# Antibody binding to a Eubacteriales helix-turn-helix protein

The target was a helix-turn-helix domain-containing protein from Eubacteriales.

Target sequence: MAYPTFSQALYTLRTAQRLSQKDLAETVGIPQSTIANYESQRTNISQQNLVKLARFFHVPISRFYGIVEKTVDVSDLSGQKIELVKNYIRVLKEE

Starting antibody Fv, numbered sequentially along each chain: VH: EVQLQQSGAELARPGASVKLSCKASGYTFTRYWMQWVKQRPGQGLEWIGAIFPYAGDTRYIQNFKGKATLTADKSSSTAYMQLSSLASEDSAVYYCARMIFGDDDFGMDYWGQGTSVTVSS VL: DIVMTQSPASLSMAIGEKVTIRCITSTDVLNYVNWYQQKPGEPPKLLISEANKLQPGVPSRFSSSGYGTDFVFTIENMLSEDVADYYCLQLLESHDTFGGGTKLEIK

Structure prediction before any mutation:
């Protein structure tokens, strides 16, 4: 895959911390079924939950969208999410 | 009750290394990121980085990459920070703090008492 | 990194007066700002999370509001026990950033 989807990024980050979906859900205050739906690409993530996950994993929000060195279609993101992604693309291009 | 007990004051010479400890009790040590924060005398708070003790994964602000090394010992519920190549600007109080998440909440809710590091010139 | 500009740097207030402290961020942090109190010789204590959520056990005379880049922390009816340093902290970025702090003293 040329870049990870949100679902692949979430799975990778969660498993890197050796957390089950239940452990992550309990820790961040997001229902376990919602975490499962995110990882199976069944539900779009809310801005609030996106920030919770990024904060918990101590990563920039852009980590979830895999846009380094590639053009990414952002048409399904809110204007605020697009602005956050643009800020982090600049940072990621440095490393 | 949650407690973070930090190691005692350190006096070091320039160029040396020190290793600070933060012993956790009253909660599941491996389930929460442990934060480290620097405070120079008369100055504000500065975030250094964090460690997730279960996996040992770390995060650092750029200024502290190569200066600070975070580790954790799960069996003793103790987080460590090693500061290397000490210089006068490293003289500060260093805090450990637990990051907590609840319903729509997150923050550093419990802090250690701080460890003073003095680098003699 | 996000710069947190906290003002004023110091403030002297009489008991019973209203204290106001501001934090302005260099970029939009939504509502992800926390406020901490640090009394002399003690570690910081979390008072308010996510711009306006008062922590358990914190007196109701403490409050805060804000969204985006402009945040305000308030103490109604200052008491002597409120003498401390106060810090804002942004939590949107992966690298947490504190404001410069405000030293609060009794006039």
């Amino acid at each position: 895959m040329a870049y990870p989807t949100f679902s692949q990024a979430l799975y990778t980050l969660r498993t890197a911390q050796r957390l089950s979906q239940k452990d992550l859900a309990e820790t961040v205050g997001i229902p376990q079924s919602t975490i499962a739906n995110y990882e199976s690409q069944r539900t779009n993530i809310s801005q609030q939950n996106l920030v919770k996950l990024a904060r918990f994993f101590h990563v920039p929000i852009s980590r979830f969208y895999g846009i380094v060195e590639k053009t990414v279609d952002v048409s399904d993101l809110s204007g605020q999410k697009i602005e956050l992604v643009k800020n982090y693309i600049r940072v990621l291009k440095e490393e | 009750e949650v407690q973070l007990q930090q190691s005692g004051a350190e006096l070091a010479r320039p160029g040396a290394s020190v290793k600070l400890s933060c012993k956790a009790s009253g909660y599941t040590f491996t389930r929460y990121w442990m934060q480290w924060v620097k405070q120079r005398p008369g100055q504000g708070l500065e975030w250094i980085g964090a460690i997730f003790p279960y996996a040992g994964d770390t995060r650092y602000i750029q200024n502290f990459k190569g200066k600070a090394t975070l580790t954790a010992d799960k069996s003793s519920s103790t987080a460590y920070m090693q500061l290397s190549s000490l210089a006068s600007e490293d003289s500060a109080v260093y805090y450990c703090a637990r990051m907590i998440f609840g319903d729509d909440d997150f923050g550093m809710d419990y802090w250690g008492q701080g460890t003073s590091v003095t680098v003699s010139s | 990194d996000i710069v947190m500009t906290q003002s004023p740097a110091s403030l002297s207030m009489a008991i019973g007066e209203k204290v106001t402290i501001r934090c302005i961020t260099s970029t939009d942090v939504l509502n992800y700002v926390n406020w901490y109190q640090q009394k002399p010789g003690e570690p910081p204590k979390l008072l308010i999370s996510e711009a306006n959520k008062l922590q358990p056990g914190v007196p109701s005379r403490f409050s805060s509001s804000g969204y985006g880049t402009d945040f305000v922390f308030t103490i109604e009816n200052m008491l002597s026990e409120d003498v401390a340093d106060y810090y804002c902290l942004q939590l949107l970025e992966s690298h947490d950033t504190f404001g410069g702090g405000t030293k609060l003293e009794i006039k």

All structures and binding outcomes described here were computed, and none was measured.

## Contacts along target Q47 to H58

The first candidate carried light-chain L30T/Y32W and was predicted to bind far worse than the starting design. Light-chain L30 had rested against target Q47, and light-chain Y32 against target V51. The mutant could not be placed reliably on the target, so its contacts offered no explanation.

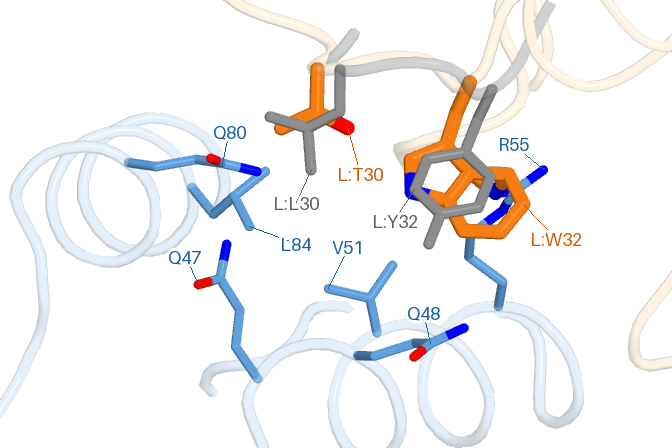
Light-chain L30T/Y32W near target Q47, Q48, V51 and R55, with old side chains gray, new ones orange and target residues blue. Each close-up shows one of several predicted models, with close polar atoms joined by dashes; the text counts only contacts that most of the models share.

Heavy-chain Q35T with light-chain L91Q also made a far poorer predicted binder. Heavy-chain Q35 had hydrogen-bonded to target H58, while light-chain L91 had lain against target R55 and bonded to it through the backbone. No dependable pose emerged. The shorter threonine may have failed to reach the histidine, or the glutamine may have removed useful nonpolar surface.

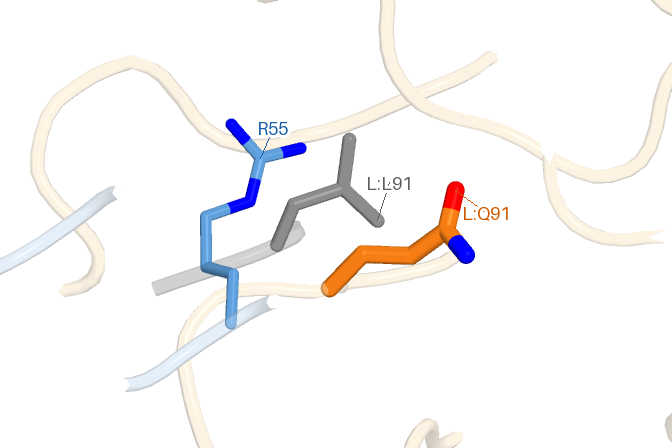
Light-chain L91Q beside target R55.

## The heavy-chain loops facing target Q17 to T27

Combining heavy-chain R31E/F52R/F106W with light-chain L30Y was predicted to diminish binding sharply. Heavy-chain R31 had formed a salt bridge with target E26, and heavy-chain F52 had covered target Q17, L19 and F56. Heavy-chain F106 and light-chain L30 had met target R55 and Q47, respectively. The new pose was uncertain, but an acid facing an acid and a charge on a largely nonpolar patch were both plausible costs.

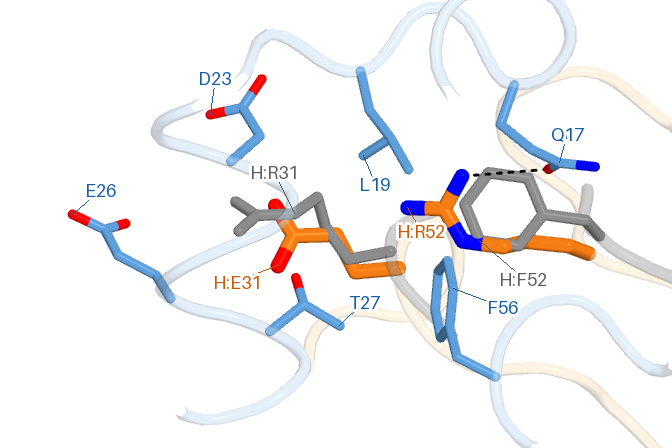
Heavy-chain R31E/F52R with target Q17, L19, D23, E26 and F56.

Heavy-chain Y54N/A55S was predicted to boost binding, and the candidate became the best design so far. The tyrosine had leaned on target R18, and the alanine on target Q17 and R18. In their place, heavy-chain N54 hydrogen-bonded to the backbone of both residues, and heavy-chain S55 touched and hydrogen-bonded to target Q17. Small polar side chains apparently suited this helix end and its adjoining loop, though neither mutation was tested alone. Nearby, heavy-chain R31 gained a salt bridge with target D23, and heavy-chain Y32 reached target T27.

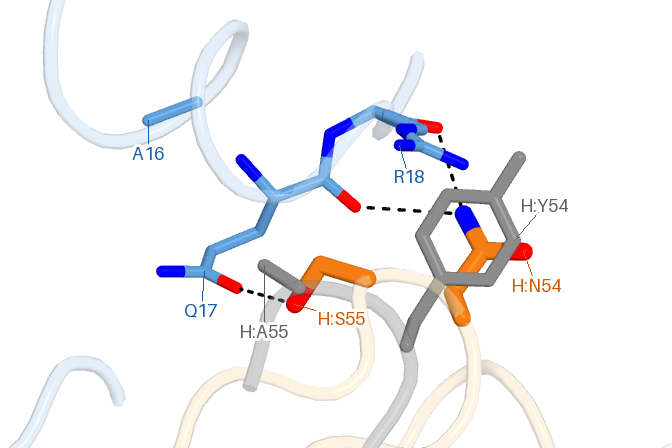
Heavy-chain Y54N/A55S beside target A16, Q17 and R18.

On that new background, heavy-chain R31N/F52T with light-chain L30I/E93Y was predicted to bind far worse. Asparagine could not preserve the salt bridge to target D23, and threonine offered much less surface than phenylalanine to target Q17, L19 and F56. Light-chain L30 had contacted target Q47, and the backbone of light-chain E93 had bonded to target R55. Without a trustworthy pose, the decisive loss remained unknown.

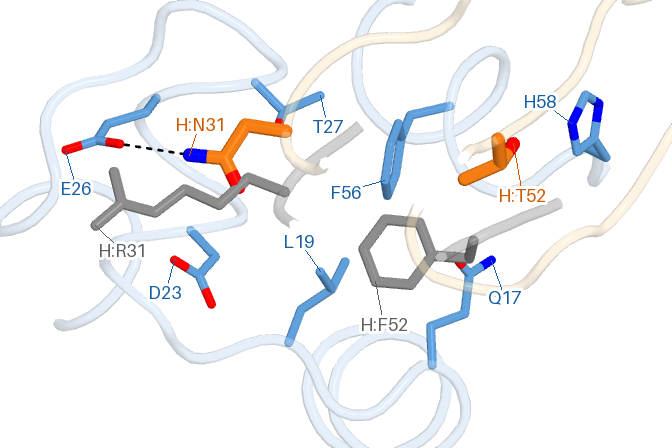
Heavy-chain R31N/F52T with target Q17, L19, D23 and F56.

Heavy-chain R31L/F106I gave a poorer predicted binder. The leucine still touched target D23 but formed no salt bridge. The isoleucine made no lasting contact, whereas the phenylalanine had spanned target V51, K52 and R55. Backbone hydrogen bonds from heavy-chain G102 to target K52 and from light-chain S94 to target R55 also disappeared. A new salt bridge between heavy-chain D103 and target K52 seemed insufficient to compensate.

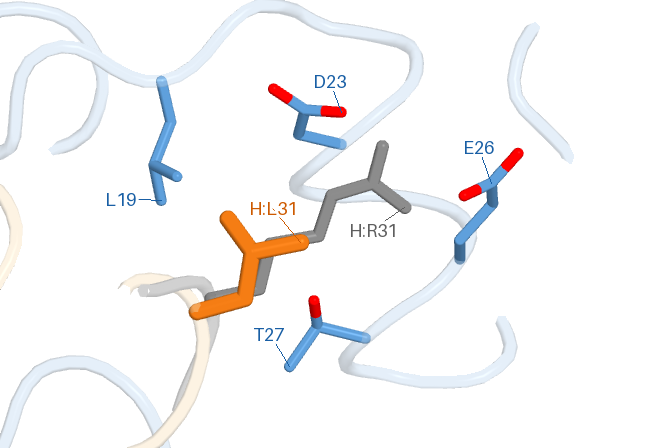
Heavy-chain R31L near target L19, D23, E26 and T27.

The next candidate joined heavy-chain W33Y/N54Y to light-chain L30H/Y32Q, and its predicted binding was far worse. Heavy-chain W33 had lain across target F56, F57 and H58 while hydrogen-bonding to the F56 backbone, a dual role that tyrosine might not reproduce. The mutations also removed the asparagine that bonded to the target Q17 and R18 backbone, and replaced the light-chain partners of target Q47, Q48 and V51. The complex was too uncertain to separate these effects.

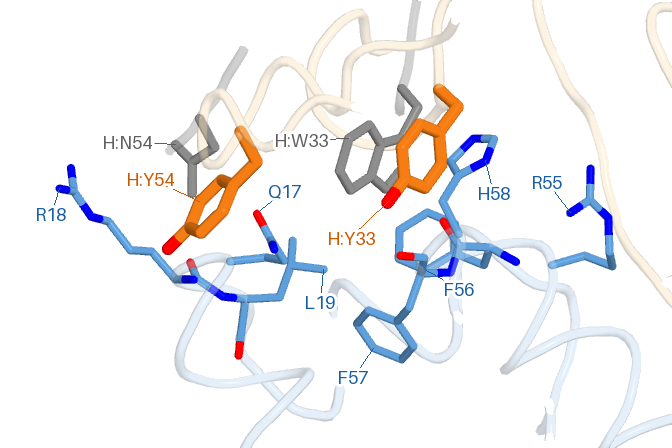
Heavy-chain W33Y/N54Y laid onto the earlier design's pose, with target Q17, R18, F56, F57 and H58.

## The light-chain loops and CDR-H3 around target V51

Heavy-chain S55A/G102N plus light-chain L92Y/H95P was predicted to diminish binding. The alanine gave up the hydrogen bond to target Q17. Heavy-chain N102 only grazed target V28, G29 and K52, where the glycine backbone had bonded to K52. Light-chain Y92 kept target V51 and added target I61, while the proline lost a faint contact with target R55. Heavy-chain F106 also left target V51 and K52, and together these losses probably outweighed the tyrosine's longer reach.

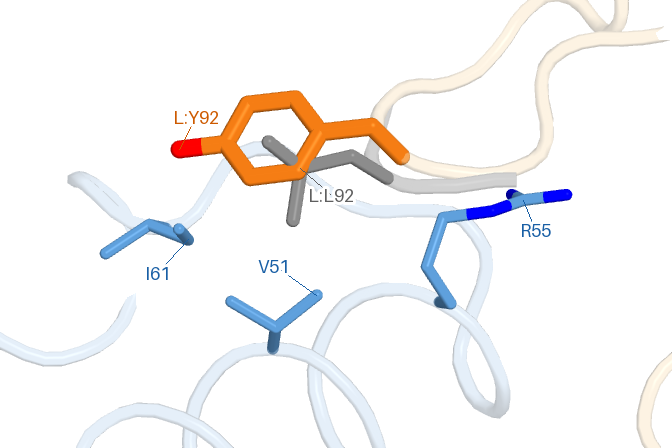
Light-chain L92Y with target V51, R55 and I61, the old binder superimposed on the new pose.

Heavy-chain Y32A with light-chain L30T left predicted binding about the same, and the mutations were not kept. The smaller residues lost their respective contacts with target T27 and Q47, which suggested that neither contact contributed much. Elsewhere, heavy-chain F101 gained contact with target R55, while the backbone bonds from heavy-chain G102 and light-chain S94 were lost.

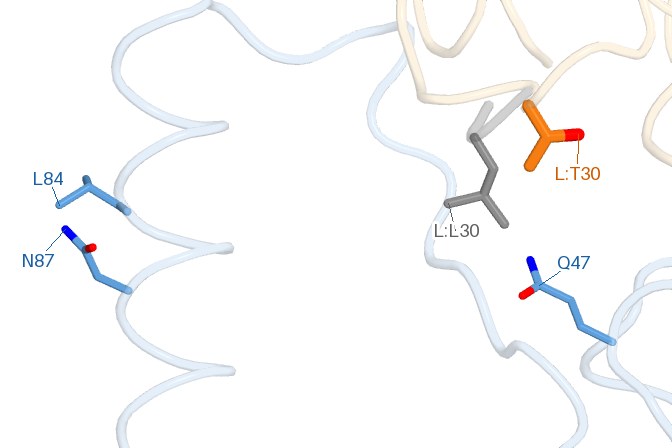
Light-chain L30T near target Q47, L84 and N87.

A candidate with heavy-chain D57T and light-chain L92V was a far poorer predicted binder. The threonine retained both the contact and the hydrogen bond with target Q17. The shorter valine only brushed target V51 and R55, where leucine had sat against V51. Heavy-chain F101 and F106 also lost target V28 and V51, respectively. Looser packing may have contributed, but these modest changes did not fully explain so large a drop.

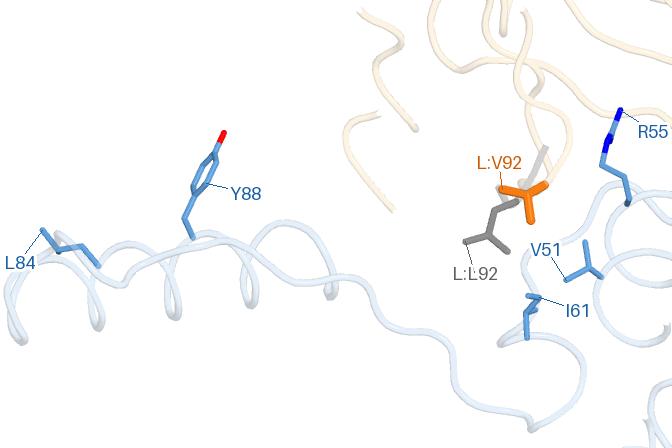
Light-chain L92V with target V51, R55 and I61.

Heavy-chain D103V with light-chain D96N was predicted to bind worse. Heavy-chain D103 had been in only marginal contact with target K52, and the valine had no regular partner. Light-chain D96 had formed a salt bridge with target R55, whereas the asparagine merely skimmed target H58. Removing acids from beside this basic stretch of helix was a likely cost.

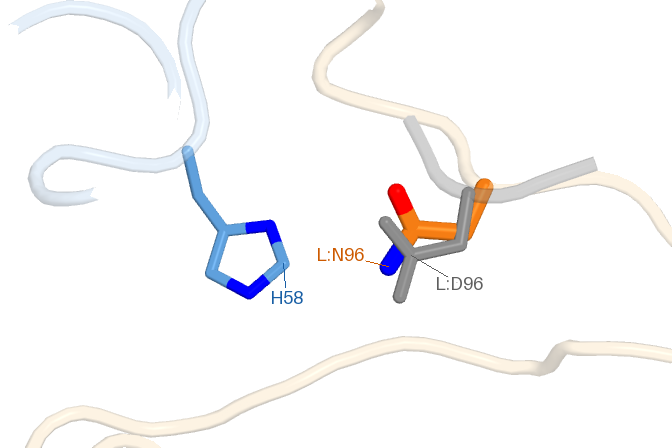
Light-chain D96N beside target H58, with the old binder laid onto the new pose.

## Target H58, R55 and the neighboring helix

Heavy-chain M99R with light-chain Y32W/L92F/S94D was predicted to bind better, and all of these mutations were carried forward in the best design so far. The methionine had made no stable contact, but the arginine lay against target H58 and hydrogen-bonded to it. Light-chain W32 lost the tyrosine's bond to target Q48 and spread over target V51, R55 and I61. Light-chain F92 left target V51 and just reached target P60. Light-chain D94 bonded through its backbone to target H58, replacing the serine's backbone bond to target R55 and its packing along target H58 to P60.

The pose shifted as well, bringing heavy-chain W47 against target H58 and heavy-chain F101 against target T27 and R55. The gain may have come from this joint rearrangement. Light-chain Y32W had also appeared in the first candidate, so its value probably depended on its surroundings.

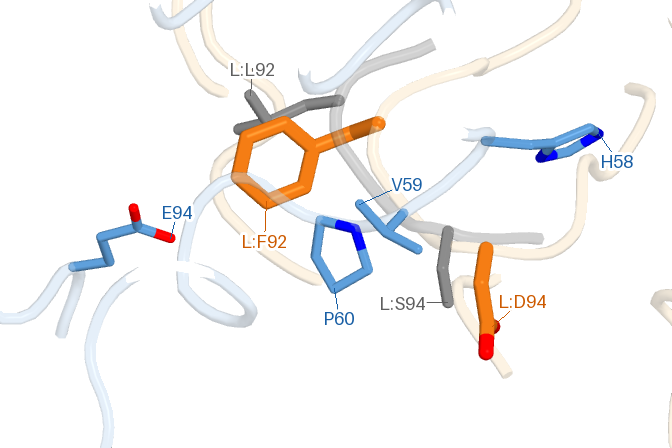
Light-chain L92F/S94D with target H58, V59 and P60, the old binder overlaid on the new pose.

Heavy-chain R31N with light-chain N31Y was predicted to diminish binding greatly. The arginine had formed a salt bridge with target D23 and rested on target T27, while light-chain N31 had scarcely met target R55. No reliable arrangement was found. Loss of the charge pair fitted the earlier results at heavy-chain position 31, although the added light-chain bulk could also have mattered.

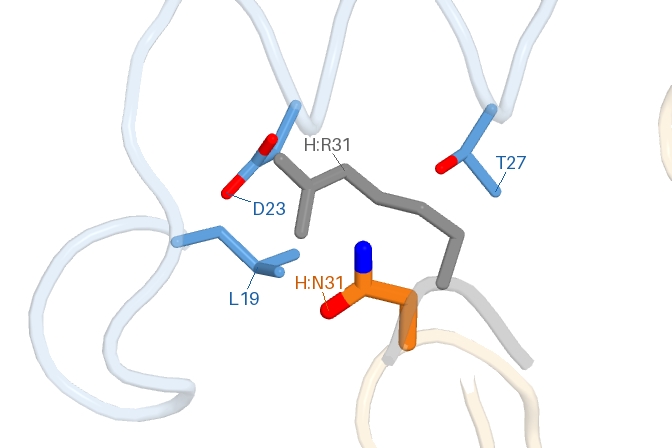
Heavy-chain R31N near target L19, D23 and T27.

Heavy-chain F106D with light-chain T27K/D28R/N31D produced a poorer predicted binder. Heavy-chain D106 stayed against target R55 and added a salt bridge to it. None of the new light-chain residues engaged the target consistently, and of the old ones only N31 had brushed it. The contacts alone did not explain the decline. Possibly an aromatic ring served the arginine better than an acid that had to shed water to pair with it.

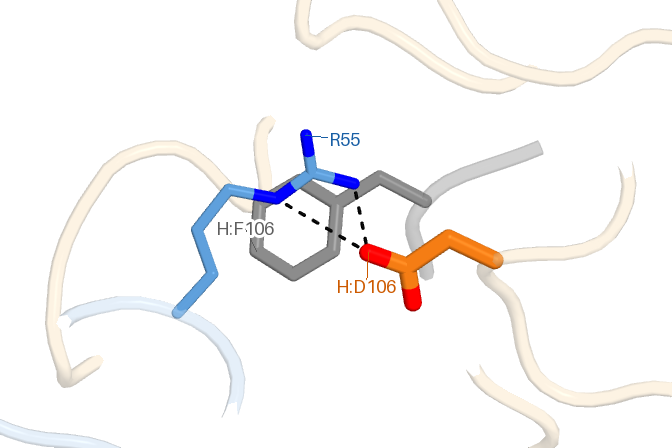
Heavy-chain F106D beside target R55.

With heavy-chain R99Y/F101Y, the antibody was predicted to bind far worse. Heavy-chain Y99 lost the hold on target H58 and hardly reached target R55. Heavy-chain Y101 kept target T27, V28 and F56 but let go of R55. The pose moved, taking heavy-chain W47 off target H58 and light-chain W32 off target R55 and I61. It also brought heavy-chain K74 near the like-charged target R18. The tyrosines thus seemed to disturb the fit well beyond their own loop.

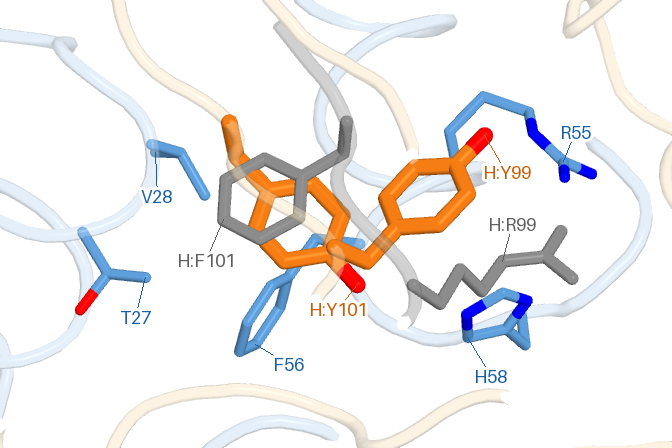
Heavy-chain R99Y/F101Y with target T27, V28, R55, F56 and H58.

Heavy-chain R99M with light-chain D94S restored the starting residues at those positions and made a far poorer predicted binder than the best design so far. The serine kept a backbone bond to target H58, added one to target V59 and lay against target V59 and P60. The methionine, however, did not engage target H58. Again the pose shifted, heavy-chain W47 left the histidine, and heavy-chain K74 approached target R18. Light-chain W32 and F92 were therefore not enough by themselves. The contacts pointed to the arginine as the larger loss, though it was never changed alone.

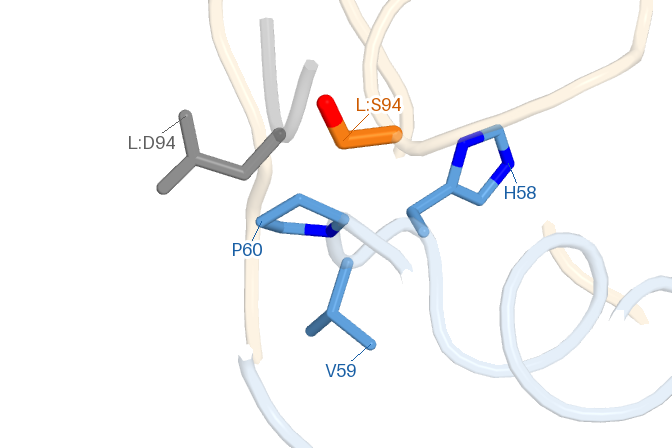
Light-chain D94S beside target H58, V59 and P60.

Heavy-chain F52Q/S55T/F101I with light-chain W32Y was predicted to diminish binding severely. Heavy-chain F52 had covered target Q17, L19 and F56, and heavy-chain S55 had bonded to Q17. Heavy-chain F101 had spanned target T27, V28, R55 and F56, and light-chain W32 had covered target V51, R55 and I61. Removing so much aromatic surface was a plausible cause, but there was no credible pose to confirm it.

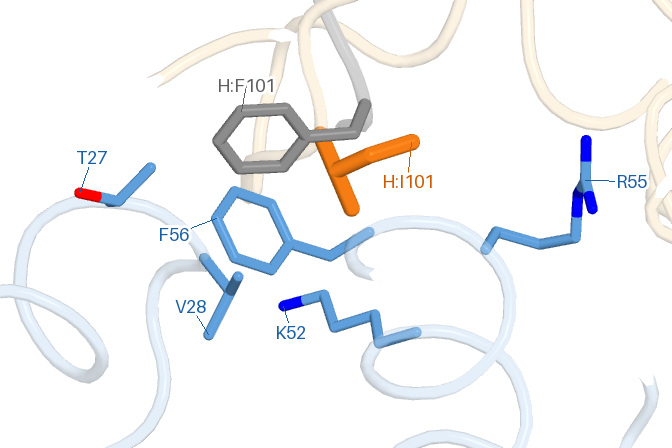
Heavy-chain F101I with target T27, V28, K52, R55 and F56.

## The whole interface

The best design overall carried heavy-chain Y54N/A55S/M99R and light-chain Y32W/L92F/S94D. It was predicted to bind far better than the starting antibody, with moderate confidence in the modelled interface.

Final sequence: VH: EVQLQQSGAELARPGASVKLSCKASGYTFTRYWMQWVKQRPGQGLEWIGAIFPNSGDTRYIQNFKGKATLTADKSSSTAYMQLSSLASEDSAVYYCARRIFGDDDFGMDYWGQGTSVTVSS VL: DIVMTQSPASLSMAIGEKVTIRCITSTDVLNWVNWYQQKPGEPPKLLISEANKLQPGVPSRFSSSGYGTDFVFTIENMLSEDVADYYCLQLFEDHDTFGGGTKLEIK

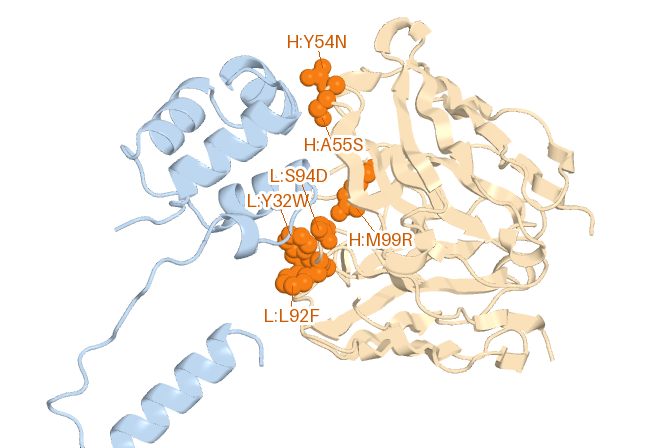
The final complex, with the target pale blue, the binder pale orange and side chains that differ from the start as orange spheres.

## What the target wants from a binder

Because mutations always came in groups, preferences at single positions were inferences. The predictions favored surrounding target H58 with tryptophans and arginines at heavy-chain W33, W47, R59 and R99, supported by the backbone of light-chain D94. At target Q17 and R18, they favored short hydrogen-bonding side chains at heavy-chain N54, S55 and D57.

The nonpolar patches around target L19, V28, V51 and F56, together with target R55, suited aromatic rings at heavy-chain F52, F101 and F106 and light-chain W32. Opposite charges completed the modelled fit: heavy-chain R31 with target D23, heavy-chain D103 with target K52, and light-chain E50 with target R55. The contact with target Q47 appeared dispensable.

The predictions disfavored candidates that removed heavy-chain R31 or R99, replaced the heavy-chain aromatics at 33, 52, 101 or 106, or neutralized the acids facing target K52 and R55, even when a new contact appeared in exchange.